Client: My target is a HicB family antitoxin from a type II toxin-antitoxin system of Erysipelotrichaceae. The site combines loops with neighbouring strands and helices.

The target sequence is: MATYPVVVTKEGRMFVVLFPDFNGMSAFGETFEKALDKGADALKATLRLLKRDGEKFPRASDAKRLDLVKILRERSLNPAQETRITAISVDVDS

The starting nanobody is: QVQLVESGGGLVQAGGSLRLSCAASGSILGSYDVGWYRQAPGKQRELVAAITILGRTNYADSVKGRFTLSRDNAKNTVYLQMNSLKPEDTAVYYCNVKIVRDYWGQGTQVTVSS

Backbone model:
């Protein structure tokens, strides 16, 4: 089980999920829940790739210490009213 | 050990077209910015084009208007359409994804004859 903080914001009609610990790896969906589901899929695929290549998993950032302004600017995004910080956990099985 | 596979290179006459593909196992290309780079003999590797997860593209000035980068997430594939090719486009072309470090394909040779 691996857990990482995510920033969820809205661009237009899409929810965008951003992973600060993965160079801004992103997923998106039509709803908050769909975006999180896509984020979980992306995280799982990424961790499987890192494991296959013998790479260490990134250390998870402390959600309370995230610089939201910097994170969003790096993706050319502005905070929306529905911007949230949450976490995604996945089980990287064989 | 190769995570990304480029294809579509070859020999083409000046003015011709080629379409390069970058494919990956797993569904990772839709979640990362993807770049195409090229390297000619004796030169540094240079960025040619990049596409963000949101579909925004940017291009090196030398290829603007001639190259088009697109993404097909259903196929987990990124394409570089190269039109109006010039001899100076001759290089090995690499796709790149930056996760915790840069991941590169093996490259595909593009040779443009005059």
């Amino acid at each position: 089980m691996a857990t990482y903080p995510v920033v969820v914001t809205k661009e237009g009609r899409m929810f965008v999920v951003l992973f600060p610990d993965f160079n801004g790896m992103s997923a998106f969906g039509e709803t908050f829940e769909k975006a999180l589901d896509k984020g979980a899929d992306a995280l799982k695929a990424t961790l499987r790739l890192l494991k296959r290549d013998g790479e260490k998993f990134p250390r998870a950032s402390d959600a309370k210490r995230l610089d939201l302004v910097k994170i969003l600017r790096e993706r050319s995004l502005n905070p929306a009213q529905e911007t949230r910080i949450t976490a995604i956990s996945v089980d990287v099985d064989s | 050990q190769v995570q990304l596979v480029e294809s579509g290179g070859g020999l083409v006459q000046a003015g011709g077209s080629l379409r390069l593909s970058c494919a990956a196992s797993g569904s990772i290309l839709g979640s990362y910015d993807v770049g195409w780079y090229r390297q000619a003999p004796g030169k540094q590797r240079e960025l040619v084009a990049a596409i963000t997860i949101l579909g925004r593209t940017n291009y090196a000035d030398s290829v603007k208007g001639r190259f088009t980068l697109s993404r097909d997430n259903a196929k987990n594939t990124v394409y570089l359409q190269m039109n109006s090719l010039k001899p100076e486009d001759t290089a090995v072309y690499y796709c790149n994804v930056k996760i915790v470090r840069d991941y590169w394909g093996q490259g595909t040779q593009v040779t443009v004859s005059s």

How do they meet?

Consultant: Every structure and every effect on binding here is a computational prediction, with nothing measured. Numbering runs sequentially along each chain, without an antibody scheme.

In the binder's CDR1, Ser31 pairs backbones with target Ser26, Tyr32 meets target Met25 and Thr46, and Asp33 forms a salt bridge with target Arg75. In CDR2, Ile53 rests on target Ser26 and Phe28, while Leu54 and Arg56 engage target Glu11. CDR3 reaches target Asn23, Leu50, Glu55 and Pro58.

Client: What do p.Ser31Lys, p.Ile99Trp and p.Arg101Asn do together in the binder?

Consultant: That variant underperforms the starting design in silico. Originally, Ser31 hydrogen-bonds to target Ser26, the Ile99 backbone bonds to target Asn23, and Arg101 pairs with target Glu55. Neutral asparagine cannot keep that salt bridge, but the variant has no reliable placement, and no single mutation can be blamed.

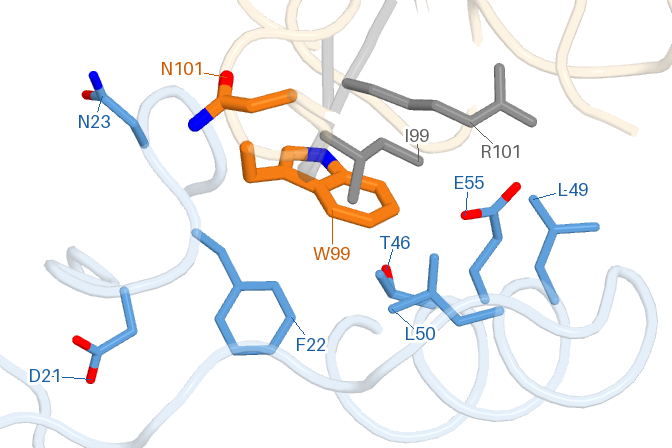
Mutations p.Ile99Trp and p.Arg101Asn near target Asn23, Leu50 and Glu55, with old side chains gray, new ones orange and target residues blue. Here and below, any dashes link polar atoms that lie close in one sampled model; some don't hold up in repeat predictions, and the text doesn't count them.

Client: What about p.Lys98Arg?

Consultant: Predicted binding is essentially unchanged, so the starting design remains the current lead. Both side chains are long and positive, and both lie against target Asn23, so arginine's extra hydrogen-bonding capacity apparently goes unused.

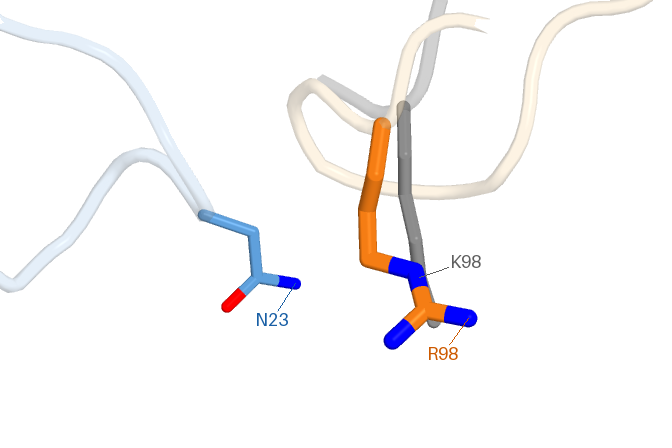
Mutation p.Lys98Arg beside target Asn23.

Client: And p.Ile99Gln?

Consultant: It is predicted to bind more weakly. Ile99 bonds to target Asn23 through its backbone, which glutamine could also do, so that contact doesn't explain the result. A nonpolar side chain may suit this spot better, but the new pose is too uncertain to tell.

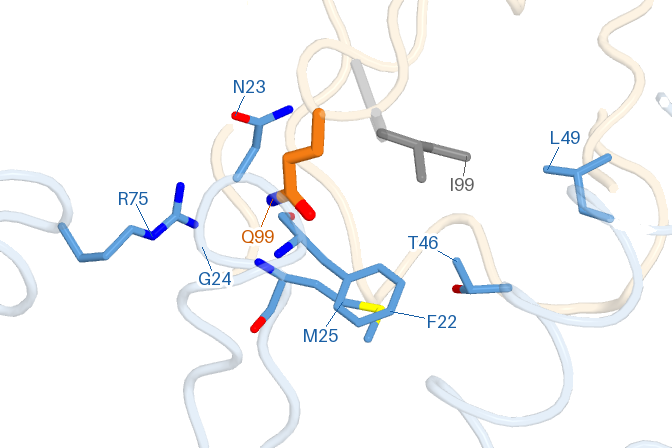
Mutation p.Ile99Gln, laid onto the earlier pose, near target Asn23, Thr46 and Leu49.

Client: How does p.Ile53Ser fare in CDR2?

Consultant: It is a better predicted binder and becomes the current lead. Isoleucine leans on target Ser26 and Phe28, whereas serine hydrogen-bonds to target Ser26, Arg75 and the Gly24 backbone. Its small hydroxyl-bearing side chain seems to suit these polar groups. Nearby, binder Leu54 gains contact with target Leu77, and binder Arg56 with target Ser76.

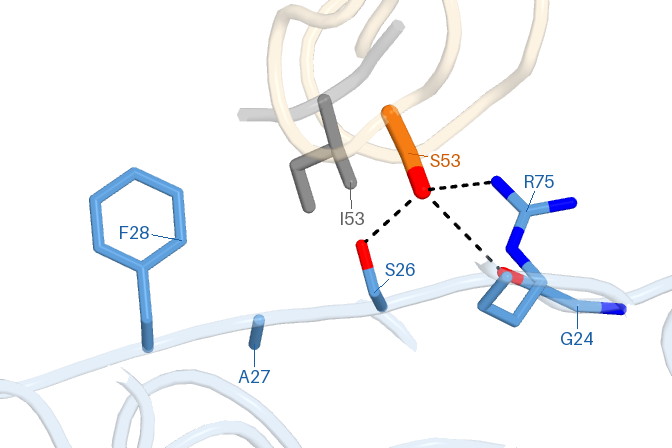
Mutation p.Ile53Ser among target Gly24, Ser26, Phe28 and Arg75.

Client: What happens with p.Asp33Gln?

Consultant: The variant underperforms the current lead in silico. Asp33 offers a negative charge to target Arg75, while glutamine is longer and neutral. Losing the salt bridge is a plausible cause, although there is no dependable pose to show what replaces it.

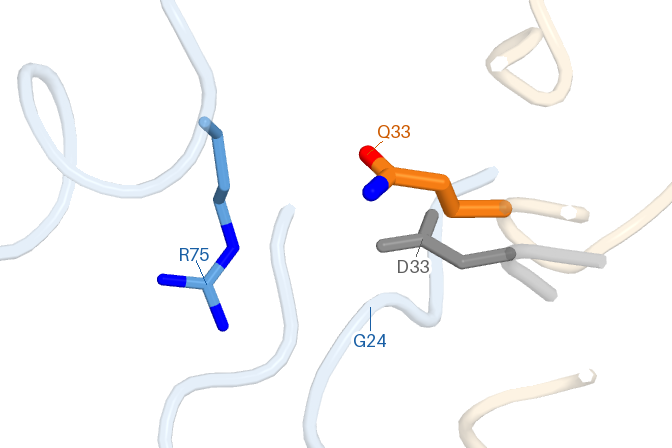
Mutation p.Asp33Gln with target Gly24 and Arg75.

Client: And p.Ser53Gly?

Consultant: That gives a poorer predicted binder, so serine stays. Glycine removes the hydroxyl from a residue that bonds to target Gly24, Ser26 and Arg75, and it may also loosen the loop. Both explanations are inferences, since this variant's position on the target is unresolved.

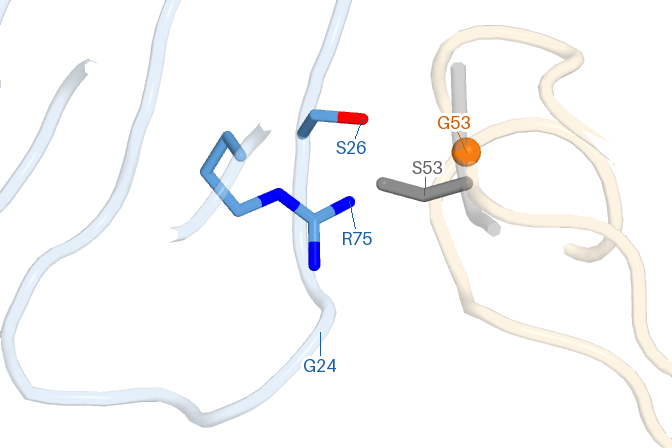
Mutation p.Ser53Gly near target Gly24, Ser26 and Arg75.

Client: What comes of pairing p.Tyr32Trp with p.Val100Thr?

Consultant: The pair is predicted to bind far more tightly, and both carry forward. Trp32 keeps tyrosine's contacts with target Met25 and Thr46, including the Thr46 hydrogen bond, and its larger ring system also reaches target Phe22 and Gly24. In CDR3, Thr100 retains target Leu50 but trades valine's contacts with target Phe22 and Pro58 for a hydrogen bond to target Glu55.

Binder Asp33 loses its salt bridge and gains a backbone bond with target Gly24. Broader aromatic packing probably helps, though this variant alone cannot divide the credit.

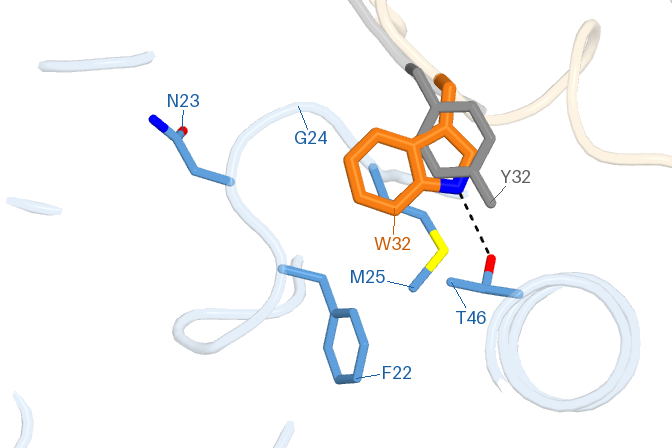
Mutation p.Tyr32Trp among target Phe22, Gly24, Met25 and Thr46.

Client: How about p.Thr52Lys, p.Ser53Leu and p.Gly55Asp, all in CDR2?

Consultant: Together they outperform the current lead in silico, and all three are kept. Position 53 gives up serine's contacts with target Met25 and Ser26, and leucine settles against target Arg75 and Leu77, which offer it aliphatic surface. Binder position 52 has no lasting contact before or after, and the new Asp55 only grazes target Phe28.

Binder Asp33 also regains its salt bridge with target Arg75, and binder Ile28 reaches target Leu49. The gain may reflect this wider adjustment.

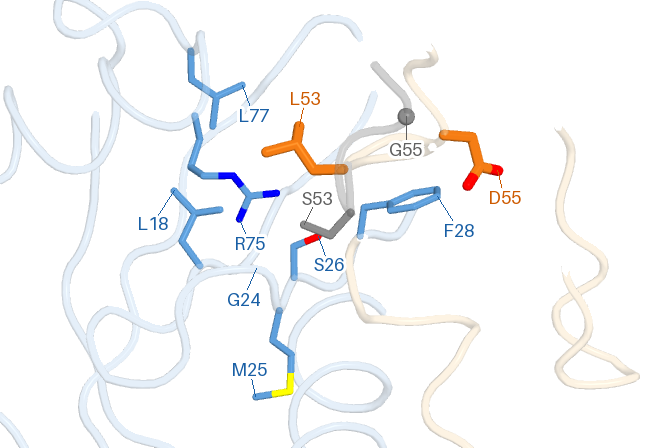
Mutations p.Ser53Leu and p.Gly55Asp near target Ser26, Phe28, Arg75 and Leu77.

Client: What of p.Leu54Phe, p.Arg56Thr and p.Ile99Leu?

Consultant: This is a far poorer predicted binder. Phe54 touches the same target residues as leucine: Glu11, Met14, Val16 and Phe28. Short, neutral Thr56 loses arginine's salt bridge to target Glu11 and its bond to the target Ser76 backbone. Leu99 only brushes target Leu49, where isoleucine packs. The lost arginine contacts are an obvious suspect, but all three mutations could contribute.

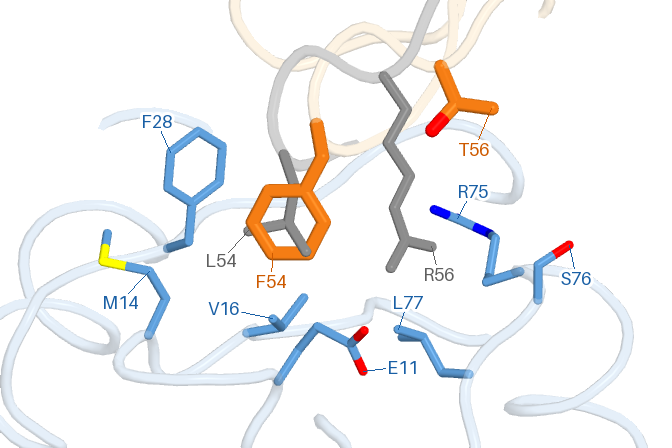
Mutations p.Leu54Phe and p.Arg56Thr near target Glu11, Val16, Phe28 and Ser76.

Client: And p.Leu53Trp with p.Thr100Tyr?

Consultant: They are predicted to bind much more weakly. Trp53 keeps leucine's partners and adds target Glu11, Val16 and a bond to the Arg75 backbone. Tyr100 keeps target Leu50, exchanges target Pro58 for Glu55, and hydrogen-bonds to target Asp53. Binder Ile28, however, leaves target Leu49. The contacts don't readily explain so large a drop; perhaps the two bulky rings strain the fit.

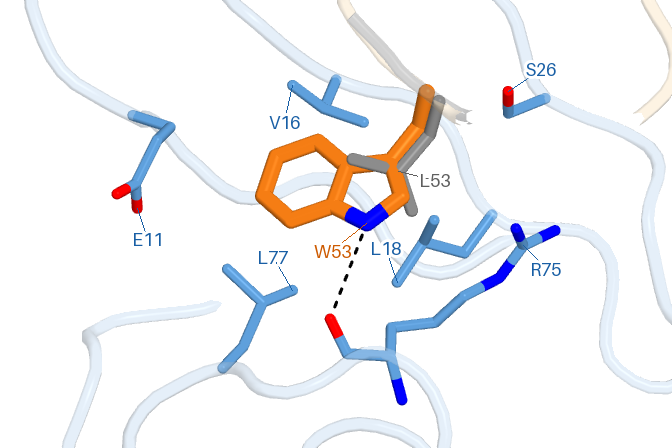
Mutation p.Leu53Trp among target Glu11, Val16, Arg75 and Leu77.

Client: What does p.Tyr103Asn do in CDR3?

Consultant: It outperforms the current lead in silico and takes its place. Tyr103 lies on target Leu49 and bonds to target Asp53, whereas asparagine makes no persistent contact. Binder Thr100 also leaves target Leu50. In exchange, the binder's framework residue Gln1 nestles against target Leu50 and Glu55, hydrogen-bonding to the latter. Removing the ring may give the amino terminus room to approach.

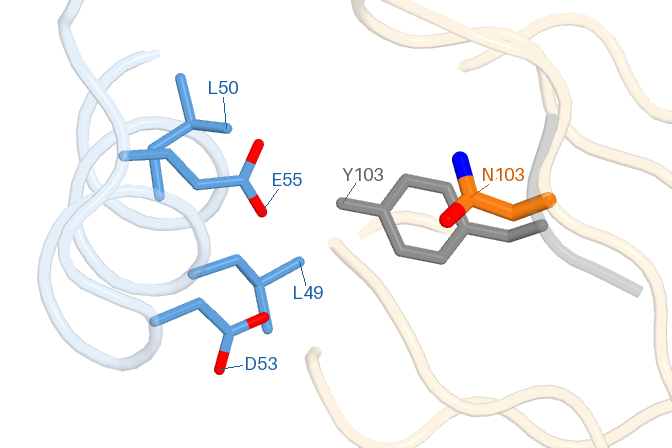
Mutation p.Tyr103Asn near target Leu49, Leu50, Asp53 and Glu55.

Client: How do p.Leu54Phe and p.Ile99Gln fare together?

Consultant: They underperform by a wide margin in silico. Phe54 again keeps leucine's neighbours, and position 99 makes only glancing contact either way. Further off, binder Gln1 loses contacts with target Leu50, Asp53 and Glu55. Binder Arg56 is unchanged here, so a large drop can occur without replacing it. The ring may shift the binder, but p.Ile99Gln is already unfavourable alone in the starting design.

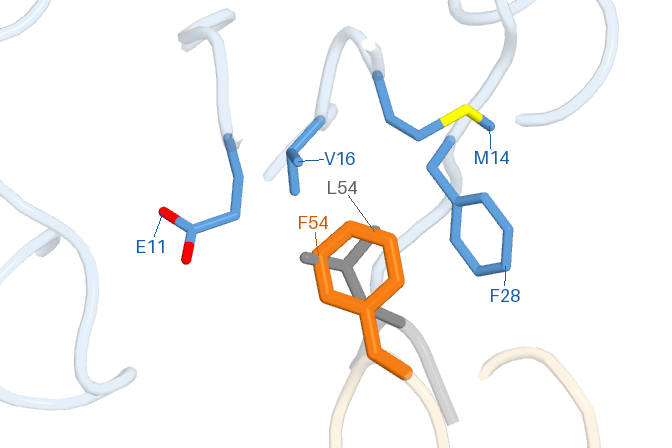
Mutation p.Leu54Phe against target Glu11, Met14, Val16 and Phe28.

Client: What about p.Trp32Leu?

Consultant: It is predicted to bind far more weakly. Tryptophan spans target Phe22, Gly24, Met25 and Thr46, while leucine holds only Met25 and has no side-chain donor for Thr46. New backbone bonds form between CDR3 and target Asn23 and Gly24, but binder Gln1 slips off target Leu50 and Glu55. Hydrophobicity alone appears insufficient at this position.

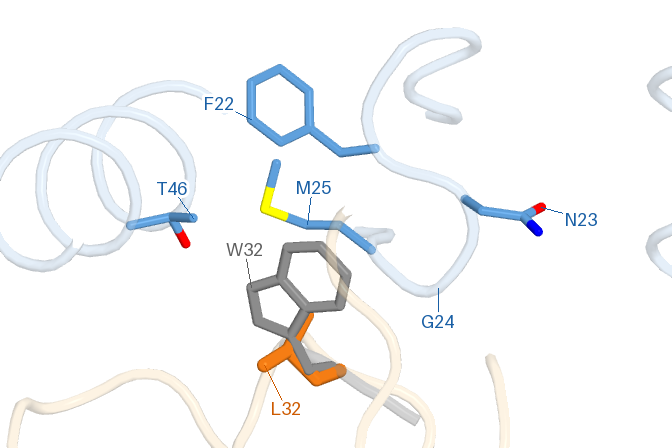
Mutation p.Trp32Leu with target Phe22, Gly24, Met25 and Thr46.

Client: And p.Ser27Ala with p.Arg56Phe?

Consultant: The result is a poorer predicted binder. CDR1 position 27 merely skims the target, at Ala45 before and Leu49 after. Phe56 finds no stable partner, giving up arginine's links to target Glu11 and Ser76, and binder Val2 and Ile28 both leave target Leu49. The missing charge pair is a likely contributor, though it isn't tested separately.

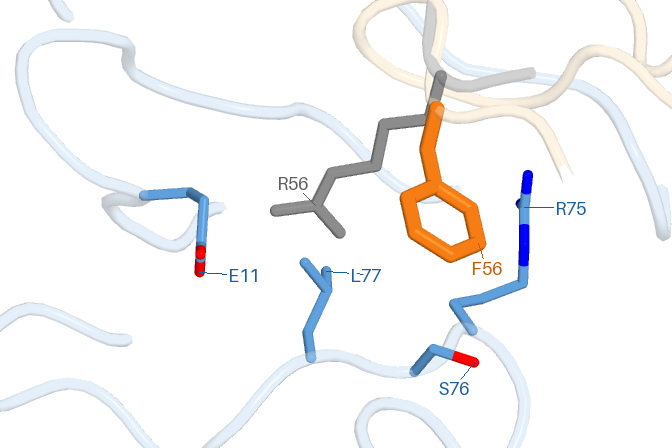
Mutation p.Arg56Phe near target Glu11, Arg75, Ser76 and Leu77.

Client: What follows from p.Leu54Tyr and p.Lys98Asn?

Consultant: In silico, that variant greatly underperforms the current lead. Tyr54 covers the same target patch as leucine, and binder position 98 hardly meets target Asn23 in either form. Binder Leu53 trades target Arg75 for Val16, and binder Gln1 loses target Leu50 and Asp53. As with phenylalanine, an aromatic ring at 54 may fit less well than leucine, though the second mutation clouds that reading.

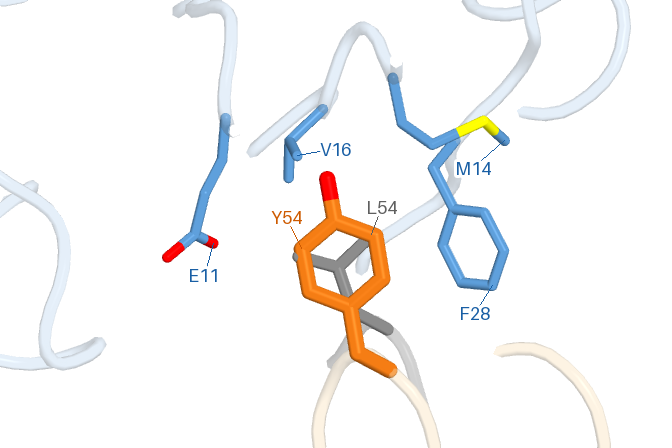
Mutation p.Leu54Tyr against target Glu11, Met14, Val16 and Phe28.

Client: What does the reversion p.Trp32Tyr do?

Consultant: It is predicted to bind more weakly. Tyrosine keeps target Gly24, Met25 and the Thr46 hydrogen bond, but lacks tryptophan's packing against target Phe22 and Thr46. This isolates position 32 and supports a contribution from tryptophan to the earlier paired gain. The penalty is milder than leucine's, plausibly because a ring and a donor remain.

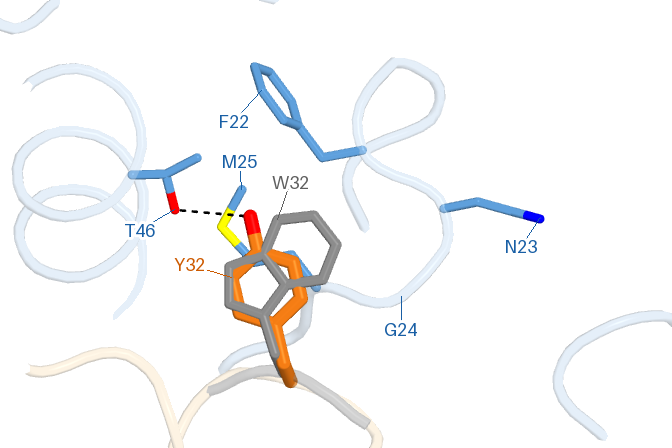
Mutation p.Trp32Tyr among target Phe22, Gly24, Met25 and Thr46.

Client: And p.Trp32Tyr combined with p.Asp33Trp and p.Leu53Trp?

Consultant: That is a much poorer predicted binder, and it sits differently on the target. Tyr32 moves from the target's Met25 region to its Leu49, Leu50 and Asp53. Trp33 loses aspartate's links to target Gly24 and Arg75. Trp53 lands on target Phe22, Asn23, Leu50 and Pro58 instead of Arg75 and Leu77. The original arrangement probably cannot accommodate the added bulk.

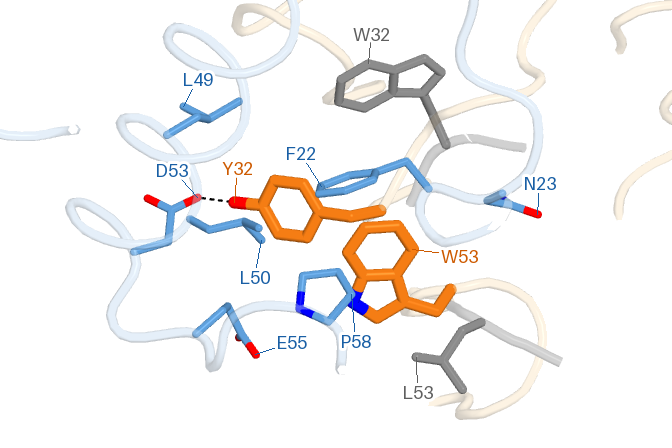
Mutations p.Trp32Tyr and p.Leu53Trp near target Phe22, Leu50 and Asp53, with the old binder laid onto the new pose.

Client: How does p.Trp32Thr compare?

Consultant: It underperforms heavily in silico. Threonine only brushes target Asn23, Gly24 and Met25, losing tryptophan's contacts with target Phe22 and Thr46. Although it can donate a hydrogen bond, it seems too short to span from the target's loop to its helix. Binder Gln1 again lets go of target Leu50 and Glu55.

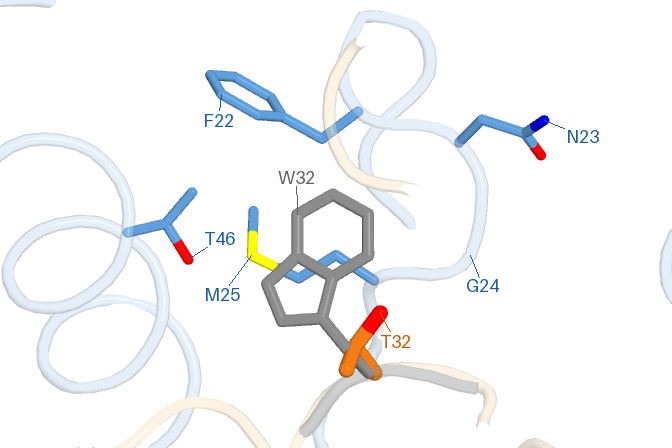
Mutation p.Trp32Thr near target Phe22, Gly24, Met25 and Thr46.

Client: What about p.Ser31Pro with p.Leu54Pro?

Consultant: The variant is predicted to bind much more weakly, so the current lead stands. Pro31 preserves the backbone bond with target Ser26 and adds target Ala42. Pro54 retains target Phe28 but loses target Glu11, Met14 and Val16. Reduced coverage there could explain the drop, as could proline's backbone constraints in either loop.

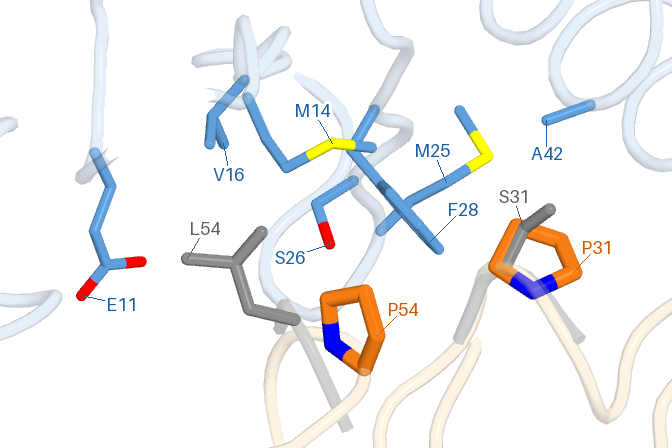
Mutations p.Ser31Pro and p.Leu54Pro near target Val16, Ser26, Phe28 and Ala42.

Client: Which design is best overall?

Consultant: It is the one carrying p.Tyr32Trp, p.Thr52Lys, p.Ile53Leu, p.Gly55Asp, p.Val100Thr and p.Tyr103Asn. It is a far better predicted binder than the starting design, with a confidently modelled interface.

Its sequence is: QVQLVESGGGLVQAGGSLRLSCAASGSILGSWDVGWYRQAPGKQRELVAAIKLLDRTNYADSVKGRFTLSRDNAKNTVYLQMNSLKPEDTAVYYCNVKITRDNWGQGTQVTVSS

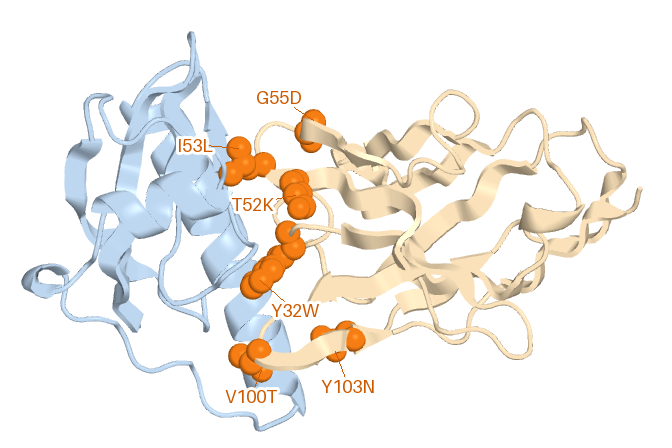
The whole final complex, with the target pale blue, the binder pale orange and side chains that differ from the start as orange spheres.

Client: So what does this target want from a binder?

Consultant: Most clearly, the predictions favor tryptophan at binder position 32, a broad ring that covers target Phe22, Gly24 and Met25 while bonding to Thr46. Beside it, they favor keeping the Ser31 backbone paired with target Ser26, and an acidic Asp33 facing target Arg75.

In CDR2, they favor Leu53 against target Arg75 and Leu77, with hydrogen-bonding serine also useful in an earlier background. They also favor Leu54 on the target's Met14, Val16 and Phe28 patch, and positive Arg56 opposite target Glu11, although these leucine and arginine preferences rest on combined mutations. At the other edge, the favored arrangement has binder Arg101 paired with target Glu55, and a compact Asn103 that seems to let binder Gln1 reach the target.

The predictions argue against shrinking binder position 32, neutralizing 33, or placing glycine at 53 or glutamine at 99. Less directly, they discourage tryptophan at 53, aromatics or proline at 54, and removing the charge at 56. Extra bulk is not favored simply because it touches more of the target.